# Substitutions in a nanobody against a thioredoxin domain-containing protein

Target, a thioredoxin domain-containing protein from Pseudomonadota: MKTILLLALSATLLIAGCDRGGRDPVFDDSIKGQTAPDFSLPQLGKDTPLKLSDYKGKLVLLNFWASWCPPCRVEVPDFVAMQSKYGGEKFTIIGVSIEGKDEMMPFVTANKMNYPLTYGQDAGNKLAATYGDPDGALPYSVLISPEQKVLDIYTGIISKEKFEKILAKHL

Starting nanobody binder, numbered sequentially along its chain: QVQLVESGGALVQPGGSLRLSCAASGFTSSIMVARWYRQAPGKEREWVAGMDLRDGATSYEDSVKGRFTISRDDARNTVYLQMNSLKPEDTAVYYCNVFAGRIYWGQGTQVTVSS

All structures and outcomes here are model predictions, untested by experiment.

## 1. T to I at position 28

Due to the substitution of T to I at position 28, the predicted interaction was reinforced. In CDR1, threonine had only grazed the target's G22, and isoleucine merely brushed its D19 and R23. The gain more likely arose in CDR3, where F99 now reached the target's C69, and G101 and I103 formed backbone hydrogen bonds with its L138 and D135, respectively. This mutant became the reference, the best design so far.

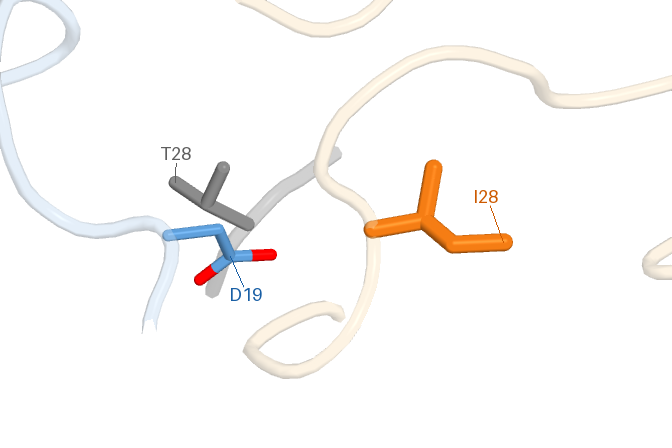
T to I at position 28 near the target's D19, with the old binder overlaid on the new pose, the old side chain gray, the new one orange and target residues blue. Here and below, any dashes link polar atoms that lie close in one sampled model; the text counts only contacts that most of the models share.

## 2. R to I at position 35

With R to I at position 35, the modelled bond with the target was far weaker than in the reference. This CDR1 arginine had lain against the target's W68 and formed a salt bridge with its E103. The mutant yielded no reliable complex, plausibly because a shorter, uncharged side chain could not pair with the glutamate.

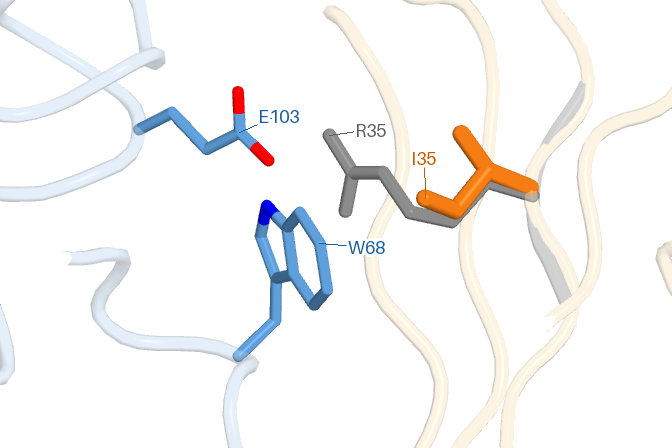
R to I at position 35, overlaid on the reference pose, with the target's W68 and E103.

## 3. F to A at position 99

In terms of predicted binding, F to A at position 99 made the nanobody far inferior to the reference. The CDR3 phenylalanine had touched the target's W68, C69, P70, P71 and L138, a largely nonpolar patch. Alanine's methyl group probably covered too little of it, and no dependable binding arrangement emerged.

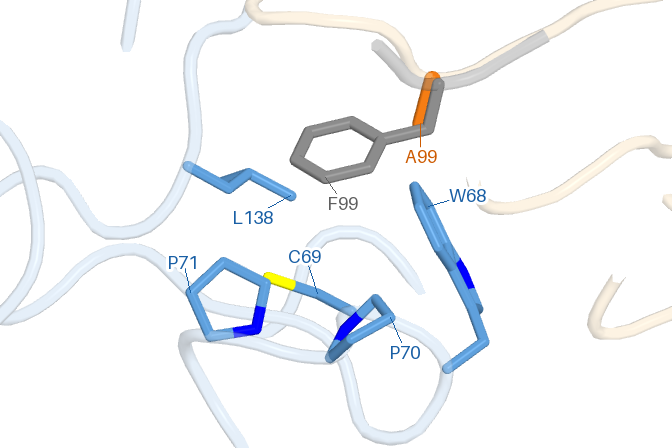
F to A at position 99, overlaid on the reference pose, with the target's W68, C69, P70, P71 and L138.

## 4. F to I at position 99

The mutant with F to I at position 99 was predicted to bind the target much worse. Isoleucine preserved the hydrophobic character, yet its complex could not be placed with confidence. This suggested that shape mattered too, since a branched chain lacks the flat face that a ring offers to tryptophan and proline.

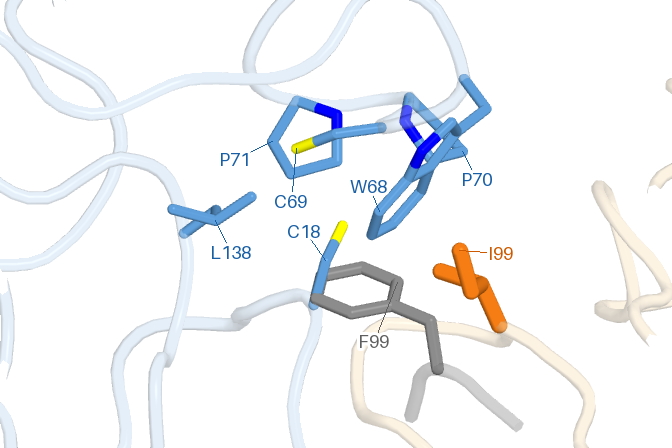
F to I at position 99, with target residues including W68, P70, P71 and L138.

## 5. G to D at position 101

With G to D at position 101, the binder lost much of its predicted affinity. This CDR3 glycine had made a main-chain hydrogen bond with the target's L138, whereas the mutant had no trustworthy pose. Bringing a negative charge to this close approach may have been costly, though the contacts did not establish the cause.

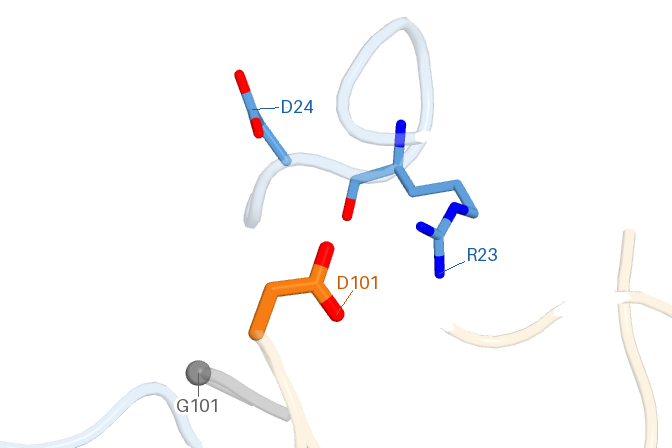
G to D at position 101, overlaid on the reference pose, with the target's R23 and D24.

## 6. F to G at position 99

The predicted effect of F to G at position 99 was much weaker binding. No convincing complex was obtained. Glycine left no side chain to cover the target's patch around W68, and it may also have loosened CDR3.

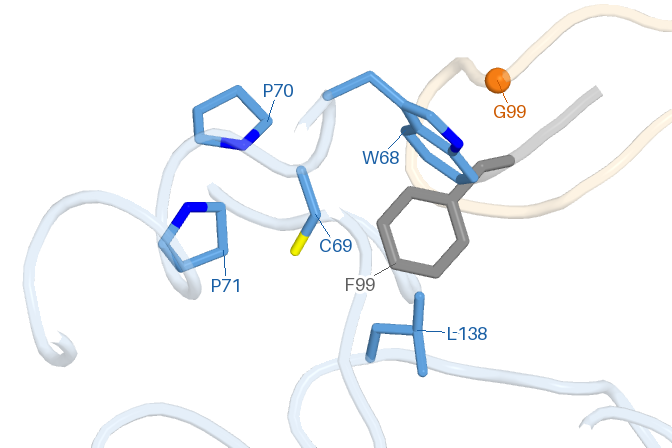
F to G at position 99, with the target's W68, C69, P70, P71 and L138.

## 7. R to F at position 35

Due to R to F at position 35, the computed interaction was severely undermined. A ring could in principle have packed against the target's W68, but it could not replace the salt bridge to E103. The binder's placement became uncertain, suggesting that bulk was no substitute for arginine's charged tip.

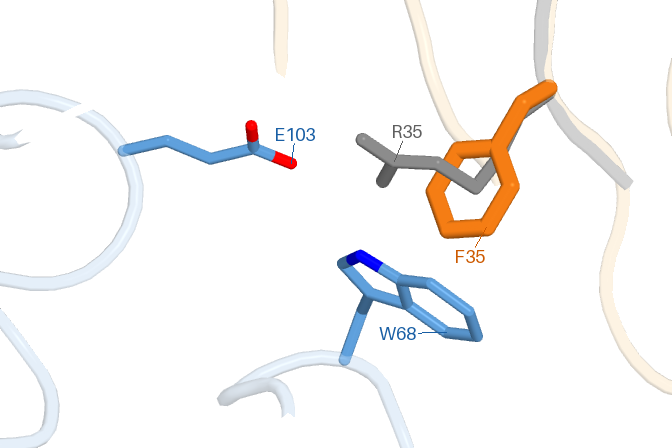
R to F at position 35, overlaid on the reference pose, with the target's W68 and E103.

## 8. I to Q at position 103

With I to Q at position 103, the predicted bond with the target was far stronger than in the reference. Like isoleucine, this CDR3 glutamine rested against the target's W68 and made a backbone hydrogen bond with D135. It added hydrogen bonds to the target's N125 and the backbone of G136. Its amide apparently satisfied polar groups that a hydrocarbon could not, and this mutant became the reference.

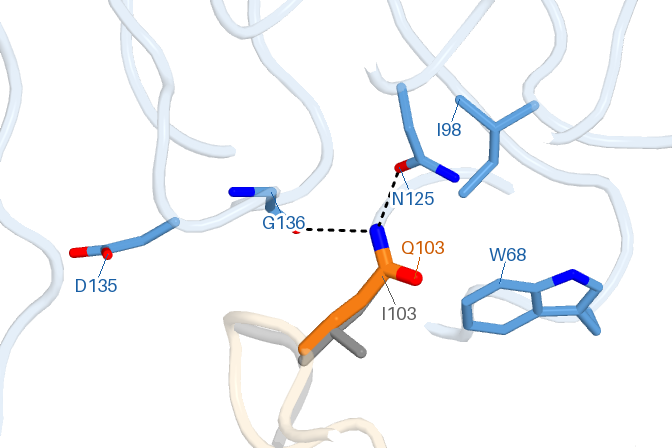
I to Q at position 103, with the target's W68, I98, N125, D135 and G136.

## 9. M to Q at position 32

For modelled binding, M to Q at position 32 made the nanobody inferior to the reference. Both side chains leaned on the target's P70 from CDR1, so the contacts alone did not explain the decline. Proline's nonpolar ring may simply have suited methionine better than an amide.

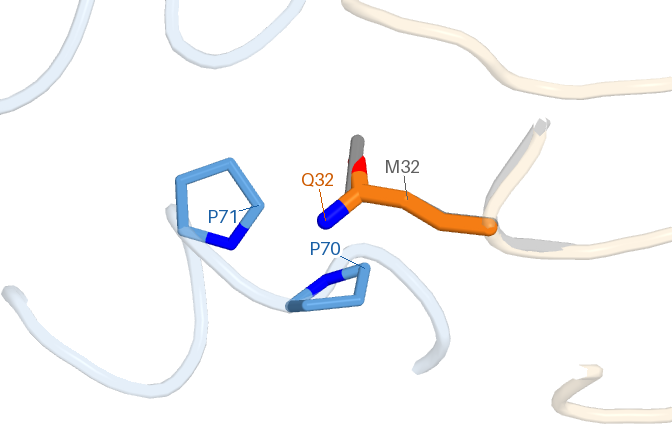
M to Q at position 32, with the target's P70 and P71.

## 10. V to T at position 33

The mutant with V to T at position 33 was expected to bind much worse. The CDR1 valine had touched the target's W68 and P70, but threonine kept only P70. Although the binder's M32 gained contact with P71, its W47 lost a hydrogen bond to the target's Q121, and its Q103 lost those to the D135 and G136 backbone. As valine and threonine are similar in shape, the likely problem was a hydroxyl in a nonpolar site.

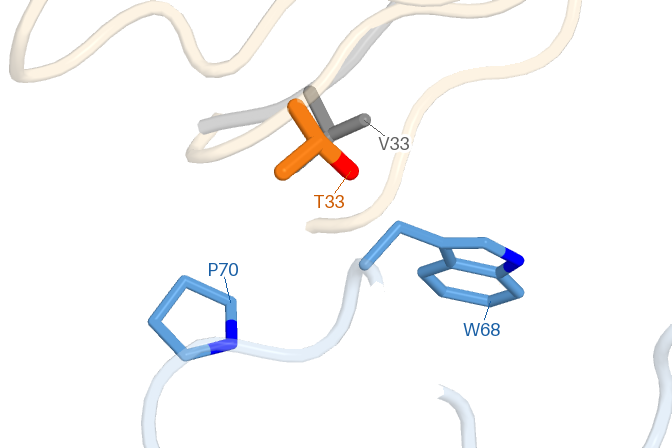
V to T at position 33, with the target's W68 and P70.

## 11. F to W at position 27

With F to W at position 27, the binder roughly kept its predicted affinity. Neither ring made lasting contact with the target from this CDR1 position, so the extra surface apparently had nothing to engage. The reference was retained.

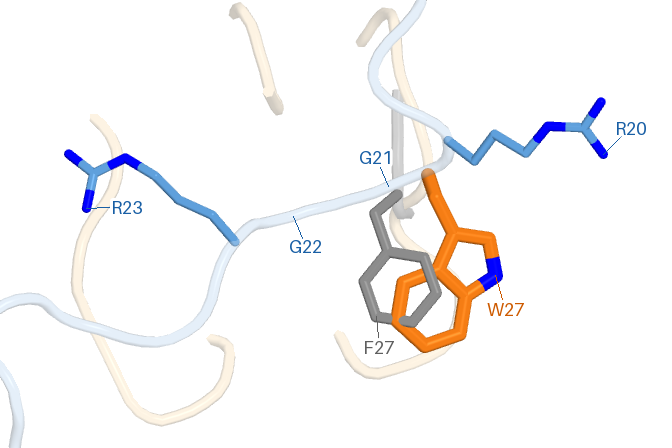
F to W at position 27, with the target's R20, G21, G22 and R23.

## 12. F to H at position 99

The computed effect of F to H at position 99 was much weaker binding. Histidine still touched the target's W68 and L138 and hydrogen-bonded to the G136 backbone, but lost C69, P70 and P71. The binder shifted, separating its V33 from P70 and its R35 from W68 and E103.

New contacts, including a salt bridge from the binder's E44 to the target's K126, did not compensate. A smaller, polar ring seemed unable to hold the prolines as phenylalanine had.

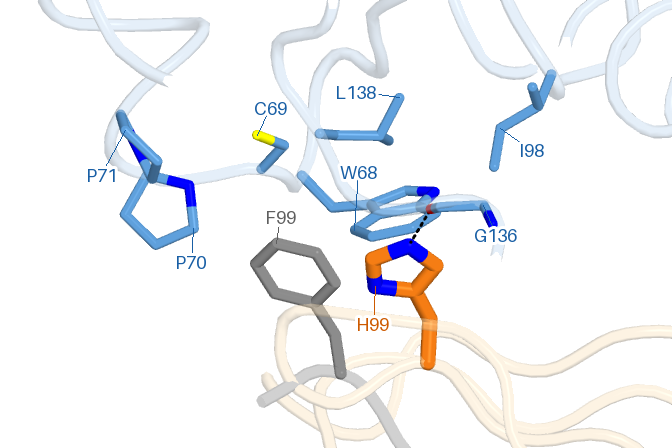
F to H at position 99, with target residues including W68, P70, P71, G136 and L138.

## 13. Q to S at position 103

Due to Q to S at position 103, the modelled interaction was greatly undermined, and no reliable pose remained. Serine was polar, but probably too short to lie against the target's W68 while reaching N125 and G136. Glutamine's advantage thus seemed to require length as well as hydrogen bonding.

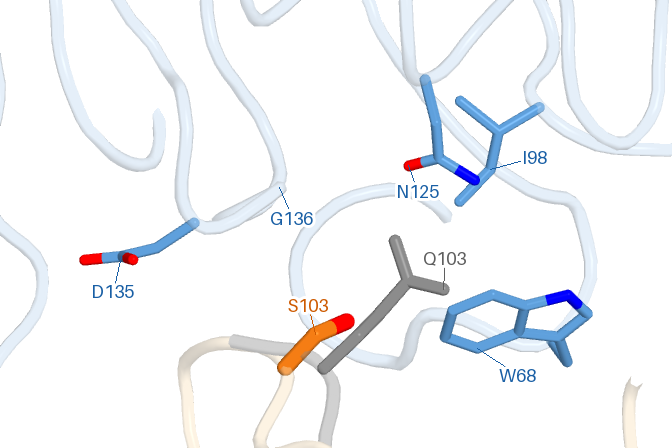
Q to S at position 103, with the target's W68, I98, N125, D135 and G136.

## 14. R to A at position 35

With R to A at position 35, the expected bond with the target was far weaker than in the reference. Alanine offered neither a long chain for the target's W68 nor a charge for E103, which likely explained why no credible complex was found.

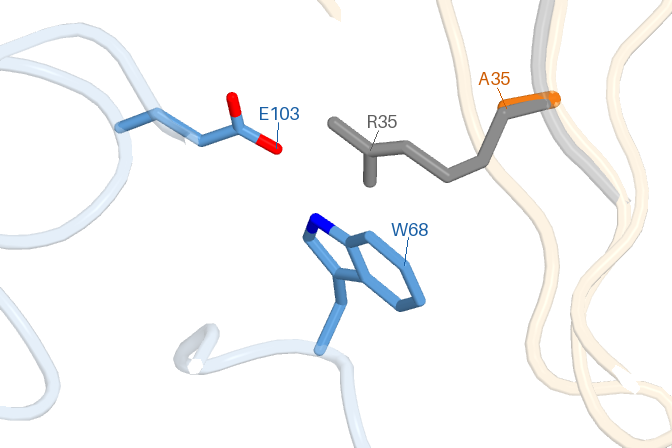
R to A at position 35, overlaid on the reference pose, with the target's W68 and E103.

## 15. R to K at position 35

In terms of computed binding, R to K at position 35 left the nanobody far inferior to the reference. Lysine kept the charge and the contact with the target's W68, but not the salt bridge to E103. The binder's W47 and Q103 also lost backbone hydrogen bonds to Q121 and D135, respectively, and its R102 left the target's P25. The site apparently needed the reach and geometry of arginine's guanidinium group.

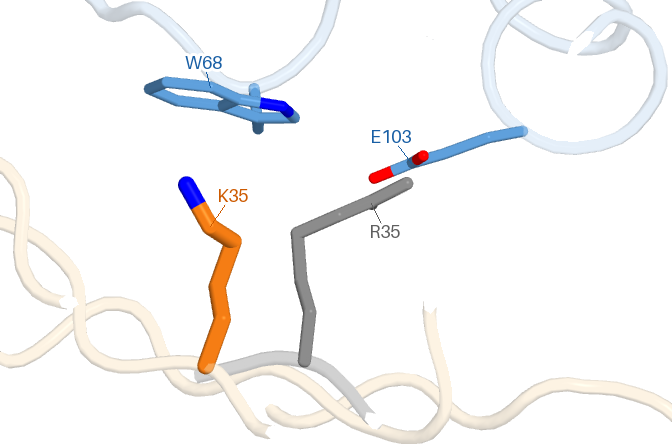
R to K at position 35, with the target's W68 and E103.

## 16. R to F at position 102

The mutant with R to F at position 102 was predicted to bind far worse. The CDR3 arginine had contacted the target's P25, D135 and A137, forming a salt bridge with D135. Phenylalanine touched all three and added the target's F27, but the salt bridge vanished and the binder moved. The charge pair seemed more valuable than the extra nonpolar contact.

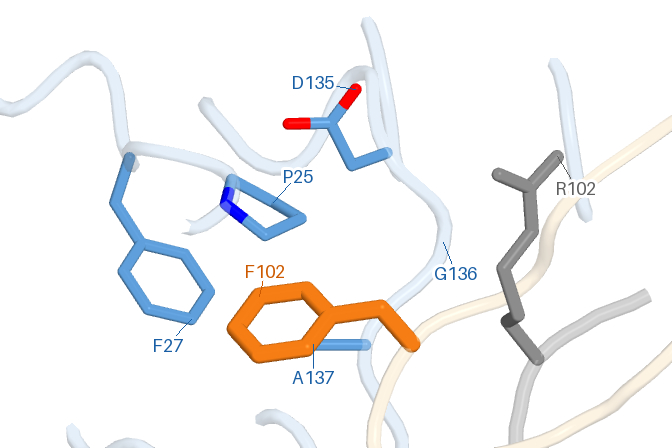
R to F at position 102, with the target's P25, F27, D135, G136 and A137.

## 17. F to G at position 27

With F to G at position 27, the binder's computed affinity stayed about the same, although its pose shifted. Like phenylalanine and tryptophan, glycine had no persistent target contact, suggesting that this side chain contributed little to the modelled binding. The reference was unchanged.

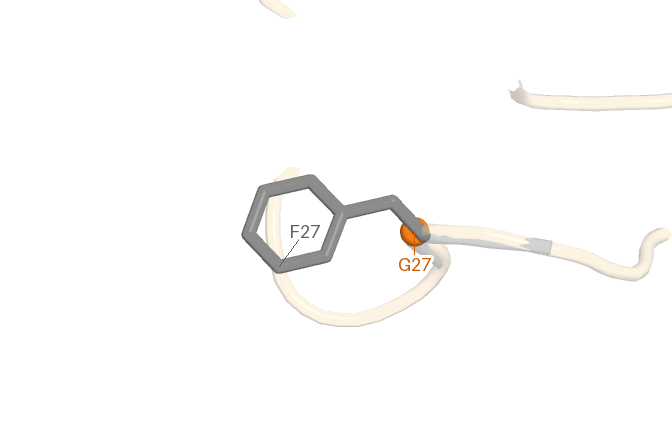
F to G at position 27, with the old binder overlaid on the new pose and no target residue near enough to draw.

## 18. G to M at position 101

The predicted effect of G to M at position 101 was stronger binding. Methionine kept the backbone hydrogen bond with the target's L138 and added no steady contact, so the gain had no evident explanation. It did suggest that aspartate's problem had been its charge or shape, since a larger, neutral side chain was accommodated. This mutant became the reference.

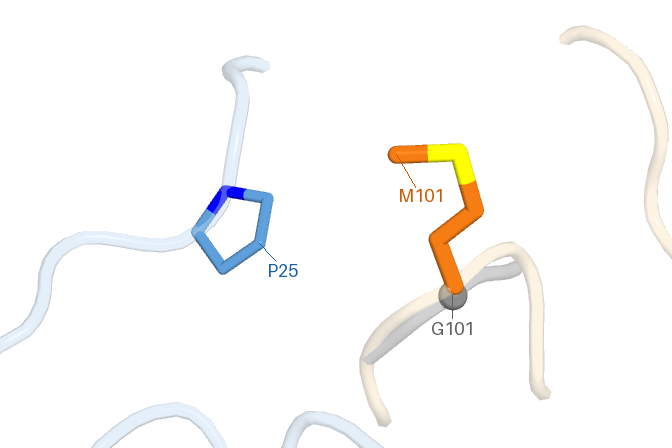
G to M at position 101, with the target's P25.

## The best design and what the target favored

The best design combined T to I at position 28, I to Q at position 103 and G to M at position 101. It had a confidently modelled interface and was predicted to bind far better than the starting nanobody.

Final sequence: QVQLVESGGALVQPGGSLRLSCAASGFISSIMVARWYRQAPGKEREWVAGMDLRDGATSYEDSVKGRFTISRDDARNTVYLQMNSLKPEDTAVYYCNVFAMRQYWGQGTQVTVSS

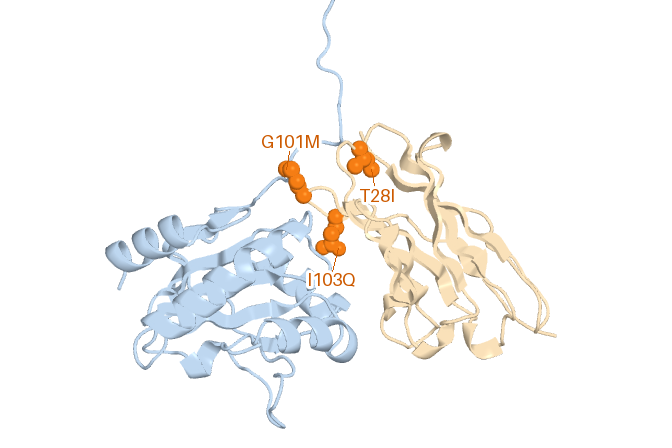
The final complex, with the target pale blue, the binder pale orange and the substituted side chains as orange spheres.

The predictions favored nonpolar cover for the target's patch around W68 and P70, supplied by the binder's F99, V33 and M32. They also favored arginines at binder positions 35 and 102, paired with the target's E103 and D135, and a glutamine at 103, long enough to touch W68 while hydrogen-bonding to N125 and G136. The binder's Y37, R45 and W47 met the target around Q121, but were never varied.

Methionine at binder position 101 and isoleucine at 28 were preferred for less clear reasons, while position 27 tolerated both large and small residues. The predictions argued against polar replacements at 32 and 33, a smaller or more polar residue at 99, aspartate at 101, a short side chain at 103, and giving up either arginine, even for lysine at 35.